Q: My target is a hemerythrin-like domain-containing protein from Actinomycetes, possibly a single domain of it: MSTVDDITALILDDHAAFRRGFARLDDARDEQELLAIWEALALHLDIHAEAEEAILYPHLVKHGDDGEDETADAIGDHNKIRDAIAESKLHPVGSKPWWEAVGTARKENSEHLAEEEDEALPDFRRHASFDLRAELGQRWLTFYGEHKNGRDLPFRDKDPQGYVADHR

My starting binder is a nanobody: EVQLVESGGGVVQPGRSLRLSCAASGFPLGLYSMHWVRQAPGKGLEWIGNIQLFEPPDYNPSLKSLVTISRDDSTNTLYLQMNSLRAEDTAIYYCARGPYANGDGVLAYWGKGTLVTVSS

Structure prediction before any mutation:
């Protein structure tokens, strides 16, 4: 019976939810269902990216073996996902260009998750005590609680090299 | 410590409506899969529905037209609205916490329940 979740466990749970969310779009029965699934998934993706950028990546930049490169790549990946989400909103739900934008988000997210799970998260674990992981997990839950409706976050692209320089 | 406390039960006449509350403490309720489950006298557990992060509520198909699940994040409280109550809705009503976000898993934390009696 765990009372405090490890930030890496929370991140991995989100990653599984994203994979399931994209799969649900494949089974949607009409445009109303497509929109409902996509709006929820897109918001979750955007908030997840902001939470990683606020909570995980600062520690990775300072302490990871390859933290600066891993973070710059991740910010670039997040930008591509954010851009694809924004692009989807410019098109009628279910139209060809809508599916192209959603497909871009799906592809970029899939590649990003694999790299993070294989590289950045193990690097973070090598340098983070279990107490730190629990502390950051609490900050993660607090961040989500404050921002889960998305209205307080701009979801803007960040300059990967500038981000790294600012957190070095 | 995770705690869930249901309230709002009591005796109510058939055809009326009732709203149950579940006050949560020790965790931010809105980030977890939250469930209502009931148990009629002498019967097994019957799942009513859930609400989870970013998703609309999901309901037992047999109850969908009669119930609404909602939450208030500012008070960390889960709600069950029940309409057109019938004698067969007499039960102990429990709230339960499931996994973080949209995960699959068990309902690890339960309240003590609140009794609803639908009687003339």
């Amino acid at each position: 019976m765990s009372t405090v979740d490890d930030i890496t466990a929370l991140i991995l749970d989100d990653h599984a939810a994203f994979r399931r969310g994209f799969a649900r779009l494949d089974d949607a029965r009409d445009e109303q269902e497509l929109l409902a699934i996509w709006e929820a998934l897109a918001l979750h993706l955007d908030i997840h990216a902001e939470a990683e950028e606020a909570i995980l990546y600062p520690h990775l930049v300072k302490h990871g073996d390859d933290g600066e490169d891993e973070t710059a790549d991740a910010i670039g990946d997040h930008n591509k996902i954010r851009d694809a989400i924004a692009e989807s909103k410019l098109h009628p739900v279910g139209s060809k260009p809508w599916w192209e934008a959603v497909g871009t988000a799906r592809k970029e997210n899939s590649e990003h998750l694999a790299e993070e799970e294989d590289e950045a998260l193990p690097d973070f674990r090598r340098h983070a005590s279990f107490d730190l992981r629990a502390e950051l997990g609490q900050r993660w839950l607090t961040f989500y609680g404050e921002h889960k409706n998305g209205r307080d976050l701009p979801f803007r692209d960040k300059d990967p090299q500038g981000y790294v320089a600012d957190h070095r | 410590e995770v705690q869930l406390v249901e309230s709002g039960g009591g005796v109510v006449q058939p055809g009326r409506s009732l709203r149950l509350s579940c006050a949560a403490s020790g965790f931010p309720l809105g980030l977890y899969s939250m469930h209502w489950v009931r148990q009629a006298p002498g019967k097994g557990l019957e799942w009513i529905g859930n609400i989870q992060l970013f998703e609309p509520p999901d309901y037992n198909p047999s109850l969908k037209s009669l119930v609404t699940i909602s939450r208030d994040d500012s008070t960390n409280t889960l709600y069950l609205q029940m309409n057109s109550l019938r004698a067969e809705d007499t039960a102990i009503y429990y709230c339960a916490r499931g996994p973080y976000a949209n995960g699959d898993g068990v309902l690890a934390y339960w309240g003590k329940g609140t009794l609803v009696t639908v009687s003339s």

How does it sit?

A: All structures and outcomes here are computed predictions, assessed at the interface rather than measured. Numbering runs sequentially along each chain, without an antibody scheme.

The site is mostly helical. The binder's CDR1 rests on target Leu141 and Tyr144, CDR2 reaches from target Arg24 across His44 to Lys148, and CDR3 lies near target Asp14 and Arg20. Framework Asp73 forms a salt bridge with target Lys148.

Q: Binder Phe54, in CDR2, touches target Ala40, Leu43, His44, Ile47 and Lys148. Is p.Phe54Asn an improvement?

A: No, it's predicted to be a large step backward. No reliable pose emerges, probably because a small polar amide cannot replace the ring on this largely hydrophobic patch.

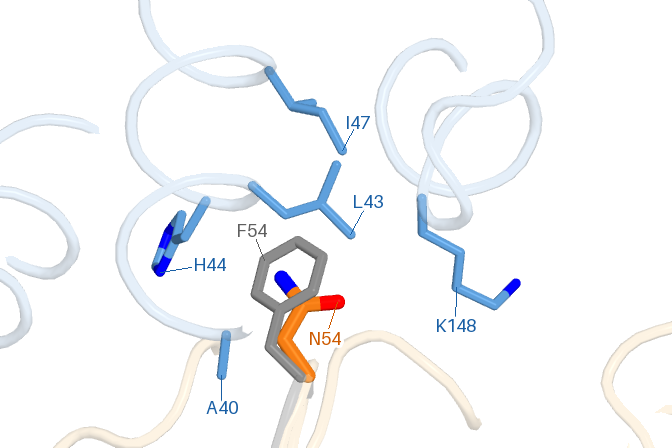
The p.Phe54Asn candidate laid onto the earlier pose, with the old side chain gray, the new one orange, and target residues including Leu43, His44 and Ile47 blue. Throughout, dashed lines are the polar contacts of just the one model drawn; some don't hold up in repeat predictions, and the text doesn't count them.

Q: Binder Asn102, in CDR3, makes a backbone hydrogen bond to target Arg20. Is p.Asn102Met an upgrade or a downgrade?

A: A predicted upgrade, so it carries forward. Methionine keeps that bond and reaches target His44, suggesting that a longer, nonpolar side chain adds useful packing.

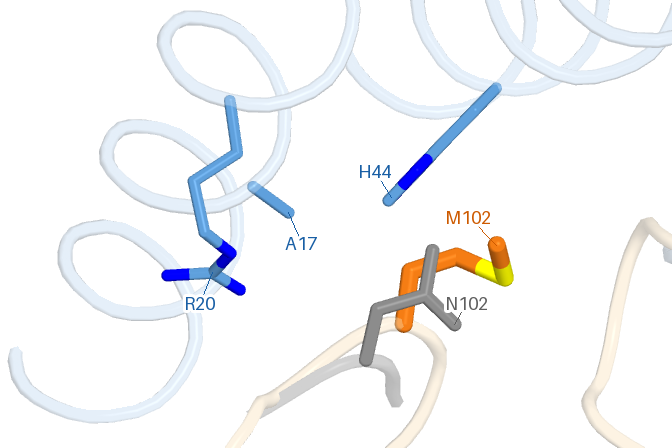
The p.Asn102Met substitution beside target Ala17, Arg20 and His44.

Q: Binder Gln52, in CDR2, has no consistent target contact. Does p.Gln52Arg lose affinity?

A: Yes, predicted affinity falls relative to the best design so far. The arginine sits near target Arg20 and the pose shifts, plausibly because the positive charges repel.

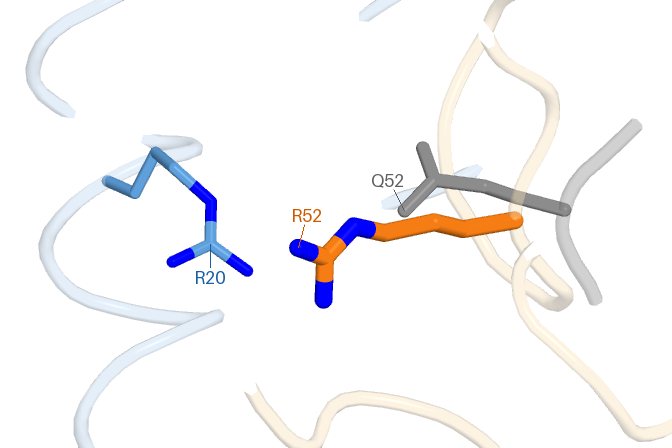
The p.Gln52Arg substitution with target Arg20.

Q: Binder Ala101, in CDR3, only grazes target Asp14. How does p.Ala101Tyr change affinity?

A: It probably lowers it, and sharply in the prediction. Tyrosine reaches target Ala17 and His44, but binder Phe54 loses target Leu43 and Ile47, and binder Leu53 loses target Tyr144. The added bulk seems to dislodge CDR2.

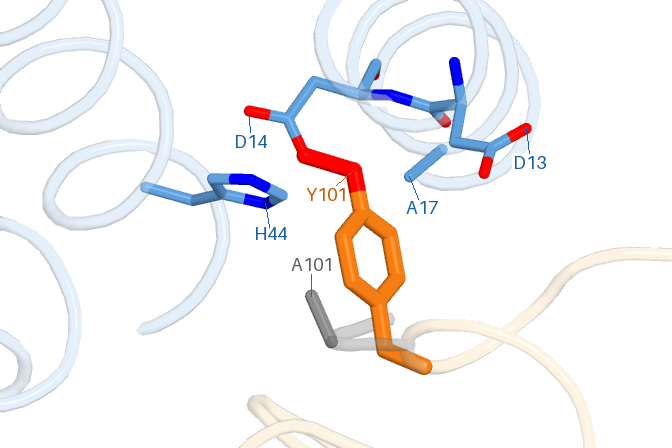
The p.Ala101Tyr substitution among target Asp13, Asp14, Ala17 and His44.

Q: Binder Leu53, in CDR2, lies against target Tyr144 and Lys148. Give me a call on p.Leu53Glu: keep, cut, or indifferent?

A: Cut; predicted binding worsens greatly, with no dependable pose. Despite the nearby positive charge, this spot likely needs nonpolar contact with the tyrosine ring and the lysine's carbon chain.

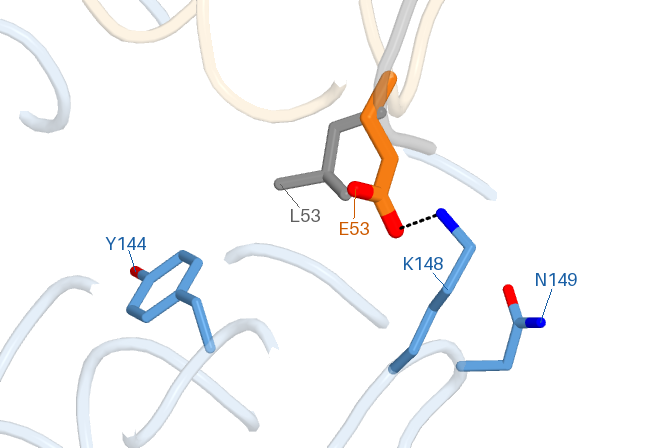
The p.Leu53Glu substitution with target Tyr144, Lys148 and Asn149.

Q: Binder Glu55, in CDR2, forms a salt bridge with target Arg24 and touches Ala40. Would ordering p.Glu55Tyr give me a better binder?

A: Yes, a better one is predicted, and Tyr55 joins Met102. The ring lies against target Arg24, Ile37 and Ala40, and that broader packing apparently outweighs the lost salt bridge.

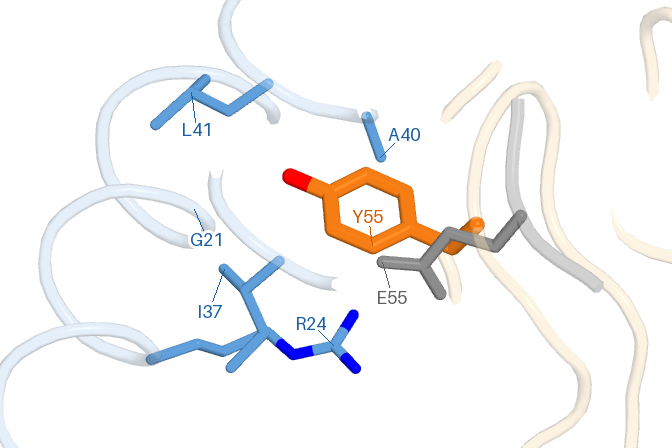
The p.Glu55Tyr substitution beside target Arg24, Ile37 and Ala40.

Q: Binder Leu31, in CDR1, rests on target Leu141 and Tyr144. Is p.Leu31Ile an improvement over the best design so far?

A: No, it's a predicted step backward. Isoleucine touches the same residues, so the contacts offer no clear explanation.

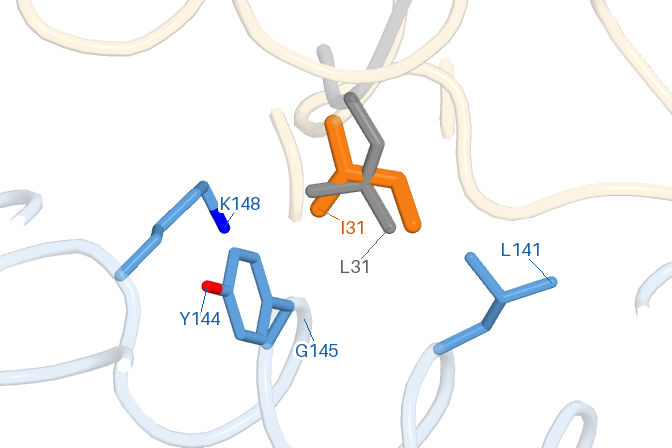
The p.Leu31Ile substitution near target Leu141 and Tyr144.

Q: Binder Tyr100, in CDR3, contacts target Leu10, Asp13, Asp14, Leu141 and Tyr144, with hydrogen bonds to Asp14 and Trp140. Is p.Tyr100His an upgrade or a downgrade?

A: A downgrade, as modelled. Histidine still bonds to target Trp140 and adds a backbone bond to Asp13, but loses Asp14 and Leu141. The more polar ring may suit the hydrophobic surface at Leu141 less well.

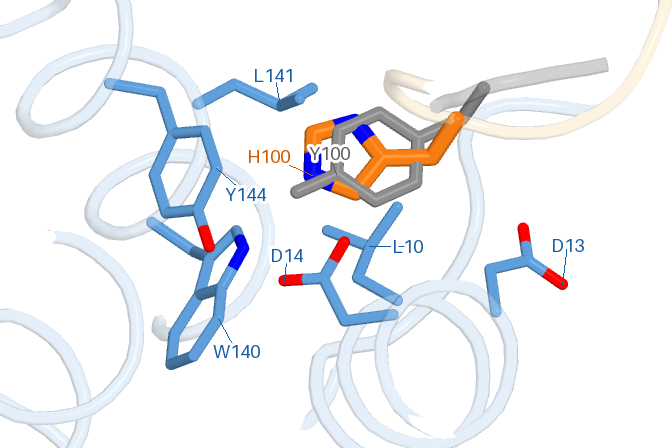
The p.Tyr100His substitution among target Asp13, Asp14, Trp140 and Leu141.

Q: Back at binder Leu31, against target Leu141 and Tyr144, does p.Leu31Trp lose affinity?

A: Yes, computed affinity drops. Tryptophan trades target Leu141 for Gly145, the binder shifts, and its Phe54 loses target Ala40 and Leu43. The rigid indole may be too bulky here.

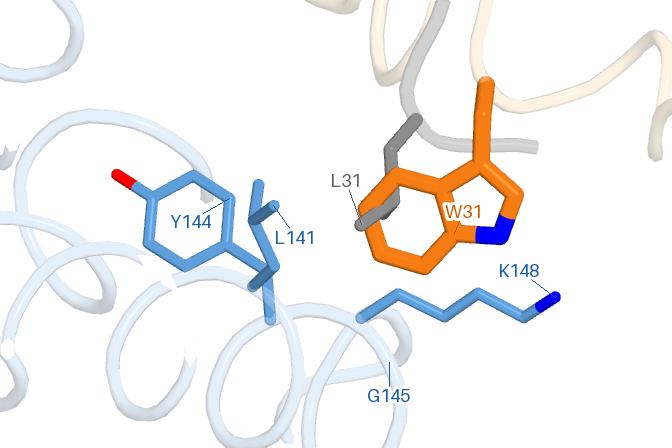
The p.Leu31Trp substitution with target Leu141, Tyr144 and Gly145.

Q: Binder Tyr55 leans on target Arg24, Ile37 and Ala40. How does p.Tyr55Thr change affinity?

A: It is expected to lower it. Threonine merely brushes target Ala40 and is probably too short to cover the surface that the ring does.

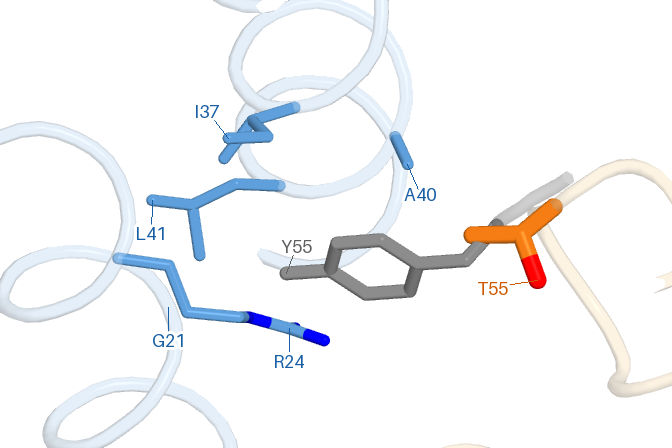
The p.Tyr55Thr substitution near target Arg24, Ile37 and Ala40.

Q: Binder Leu31 and Tyr100 both touch target Leu141 and Tyr144, and Tyr100 also engages target Leu10, Asp13, Asp14 and Trp140. What's the call on p.Leu31Met/p.Tyr100Val: keep, cut, or indifferent?

A: Keep; predicted binding improves, and both carry forward. Binder Met31 holds target Leu141 and Tyr144 and adds Gly145, while binder Val100 touches only Leu141. The pose shifts, with binder Tyr55 leaving target Arg24 and Ile37 for Leu41 and a hydrogen bond to His44. Flexible methionine and compact valine may let the binder settle better, but neither can be credited alone.

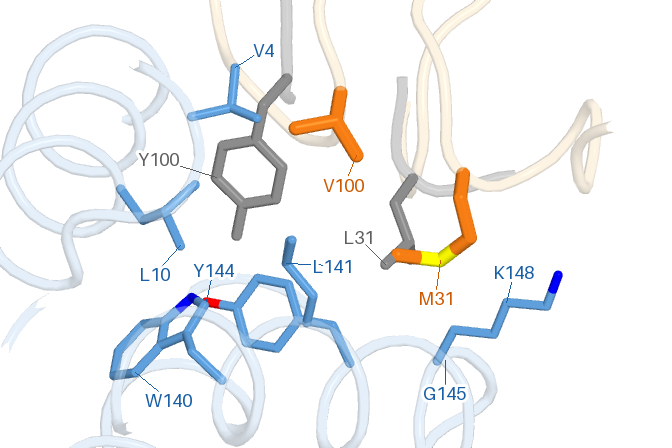
The p.Leu31Met/p.Tyr100Val substitutions with target Leu10, Trp140, Leu141, Tyr144 and Gly145.

Q: Binder Phe54 now contacts target Leu43, His44, Ile47, Tyr144 and Lys148. Would ordering p.Phe54Asn on this background give me a better binder?

A: No, a worse one is predicted. Asparagine hydrogen-bonds to the backbone of target Lys148 in a shifted pose, which apparently cannot repay the lost aromatic packing.

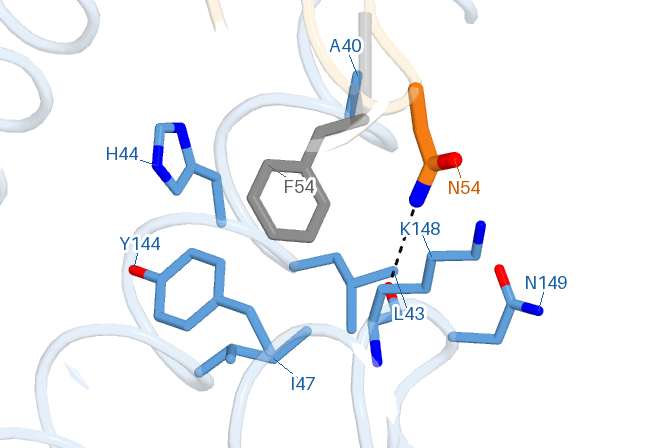
The p.Phe54Asn substitution among target Leu43, His44, Ile47, Tyr144 and Lys148.

Q: Binder Pro56, in CDR2, touches target Ala36 and Ile37 and makes a backbone hydrogen bond to Arg24. Is the p.Pro56Ile candidate an improvement?

A: No, the prediction is a large step backward. Those contacts all survive, though binder Leu53 loses target Tyr144, and binder Met102 loses target Asp13 and Asp14. Proline's constrained backbone may hold the loop in a shape that supports the wider interface.

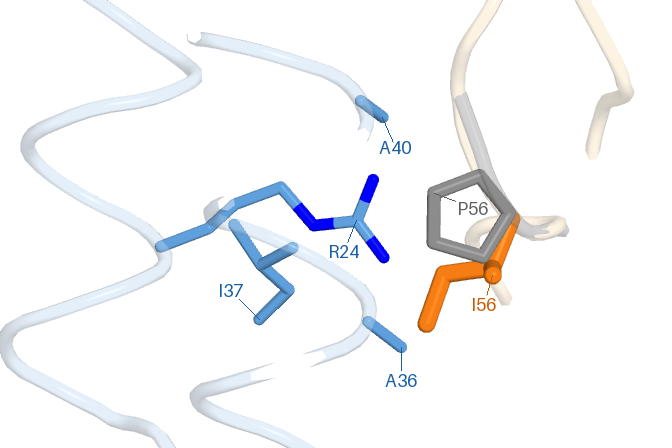
The p.Pro56Ile substitution beside target Arg24, Ala36 and Ile37.

Q: Binder Val100 touches target Leu141. Is p.Val100His an upgrade or a downgrade?

A: A predicted downgrade. Histidine reaches target Leu10, Asp13, Trp140 and Tyr144 but again misses Leu141. The pose moves, and binder Pro56 and Pro57 lose their backbone bonds to target Arg24. The new contacts seem worth less than those surrendered.

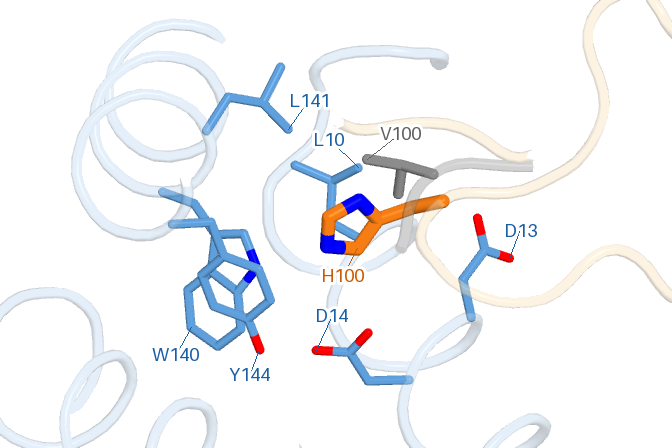
The p.Val100His substitution, with the old binder laid onto the new pose, near target Leu10, Asp13, Trp140 and Leu141.

Q: Binder Tyr55 now lies on target Ala40, Leu41 and His44, hydrogen-bonding to the histidine. Does p.Tyr55Glu lose affinity?

A: Yes, predicted affinity falls steeply, and no convincing pose emerges. Glutamate pairs with target Arg24 in the starting design, but the shifted arrangement probably depends more on the ring and puts the charge in less polar surroundings.

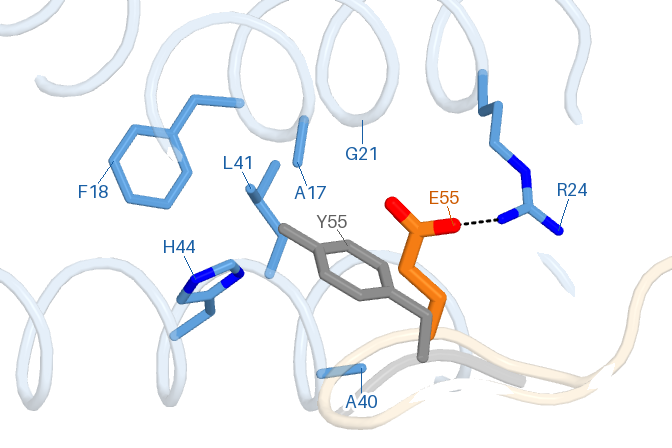
The p.Tyr55Glu substitution with target Arg24, Ala40, Leu41 and His44.

Q: Which candidate is best overall?

A: The one carrying p.Leu31Met/p.Glu55Tyr/p.Tyr100Val/p.Asn102Met, which has a confidently modelled interface and is predicted to bind far better than the start: EVQLVESGGGVVQPGRSLRLSCAASGFPLGMYSMHWVRQAPGKGLEWIGNIQLFYPPDYNPSLKSLVTISRDDSTNTLYLQMNSLRAEDTAIYYCARGPVAMGDGVLAYWGKGTLVTVSS

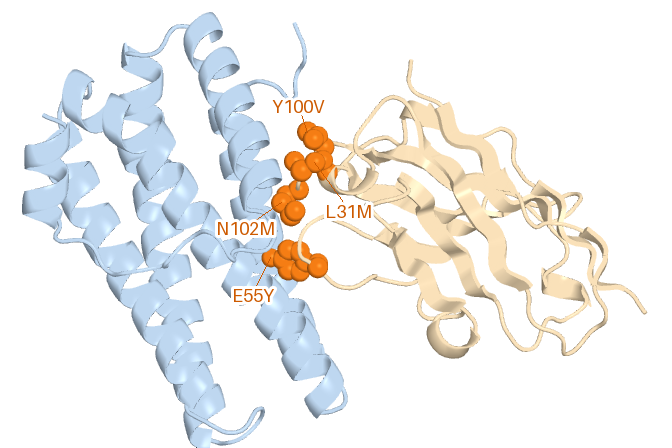
The whole final complex, with the target pale blue, the binder pale orange, and side chains that differ from the start as orange spheres.

Q: What does this target want from a binder?

A: The predictions favor a hydrophobic, aromatic CDR2: Leu53 against target Tyr144 and Lys148, Phe54 on target Leu43, His44 and Ile47, Tyr55 along target Ala40, Leu41 and His44, and Pro56, probably for loop shape. They also favor binder Met102 reaching target Ala17 and His44, and the binder pair Met31 and Val100 around target Leu141. Polar contacts accompany this packing, with the CDR2 backbone bonding to target Arg24, and framework Lys64 and Asp73 forming salt bridges with target Glu33 and Lys148, respectively.

On the binder, they disfavor small polar or acidic replacements at 53 to 55, arginine at 52, isoleucine at 31 or 56, histidine at 100, and bulky rings at 31 or 101. A new local contact often fails to help when it costs CDR2 its existing ones.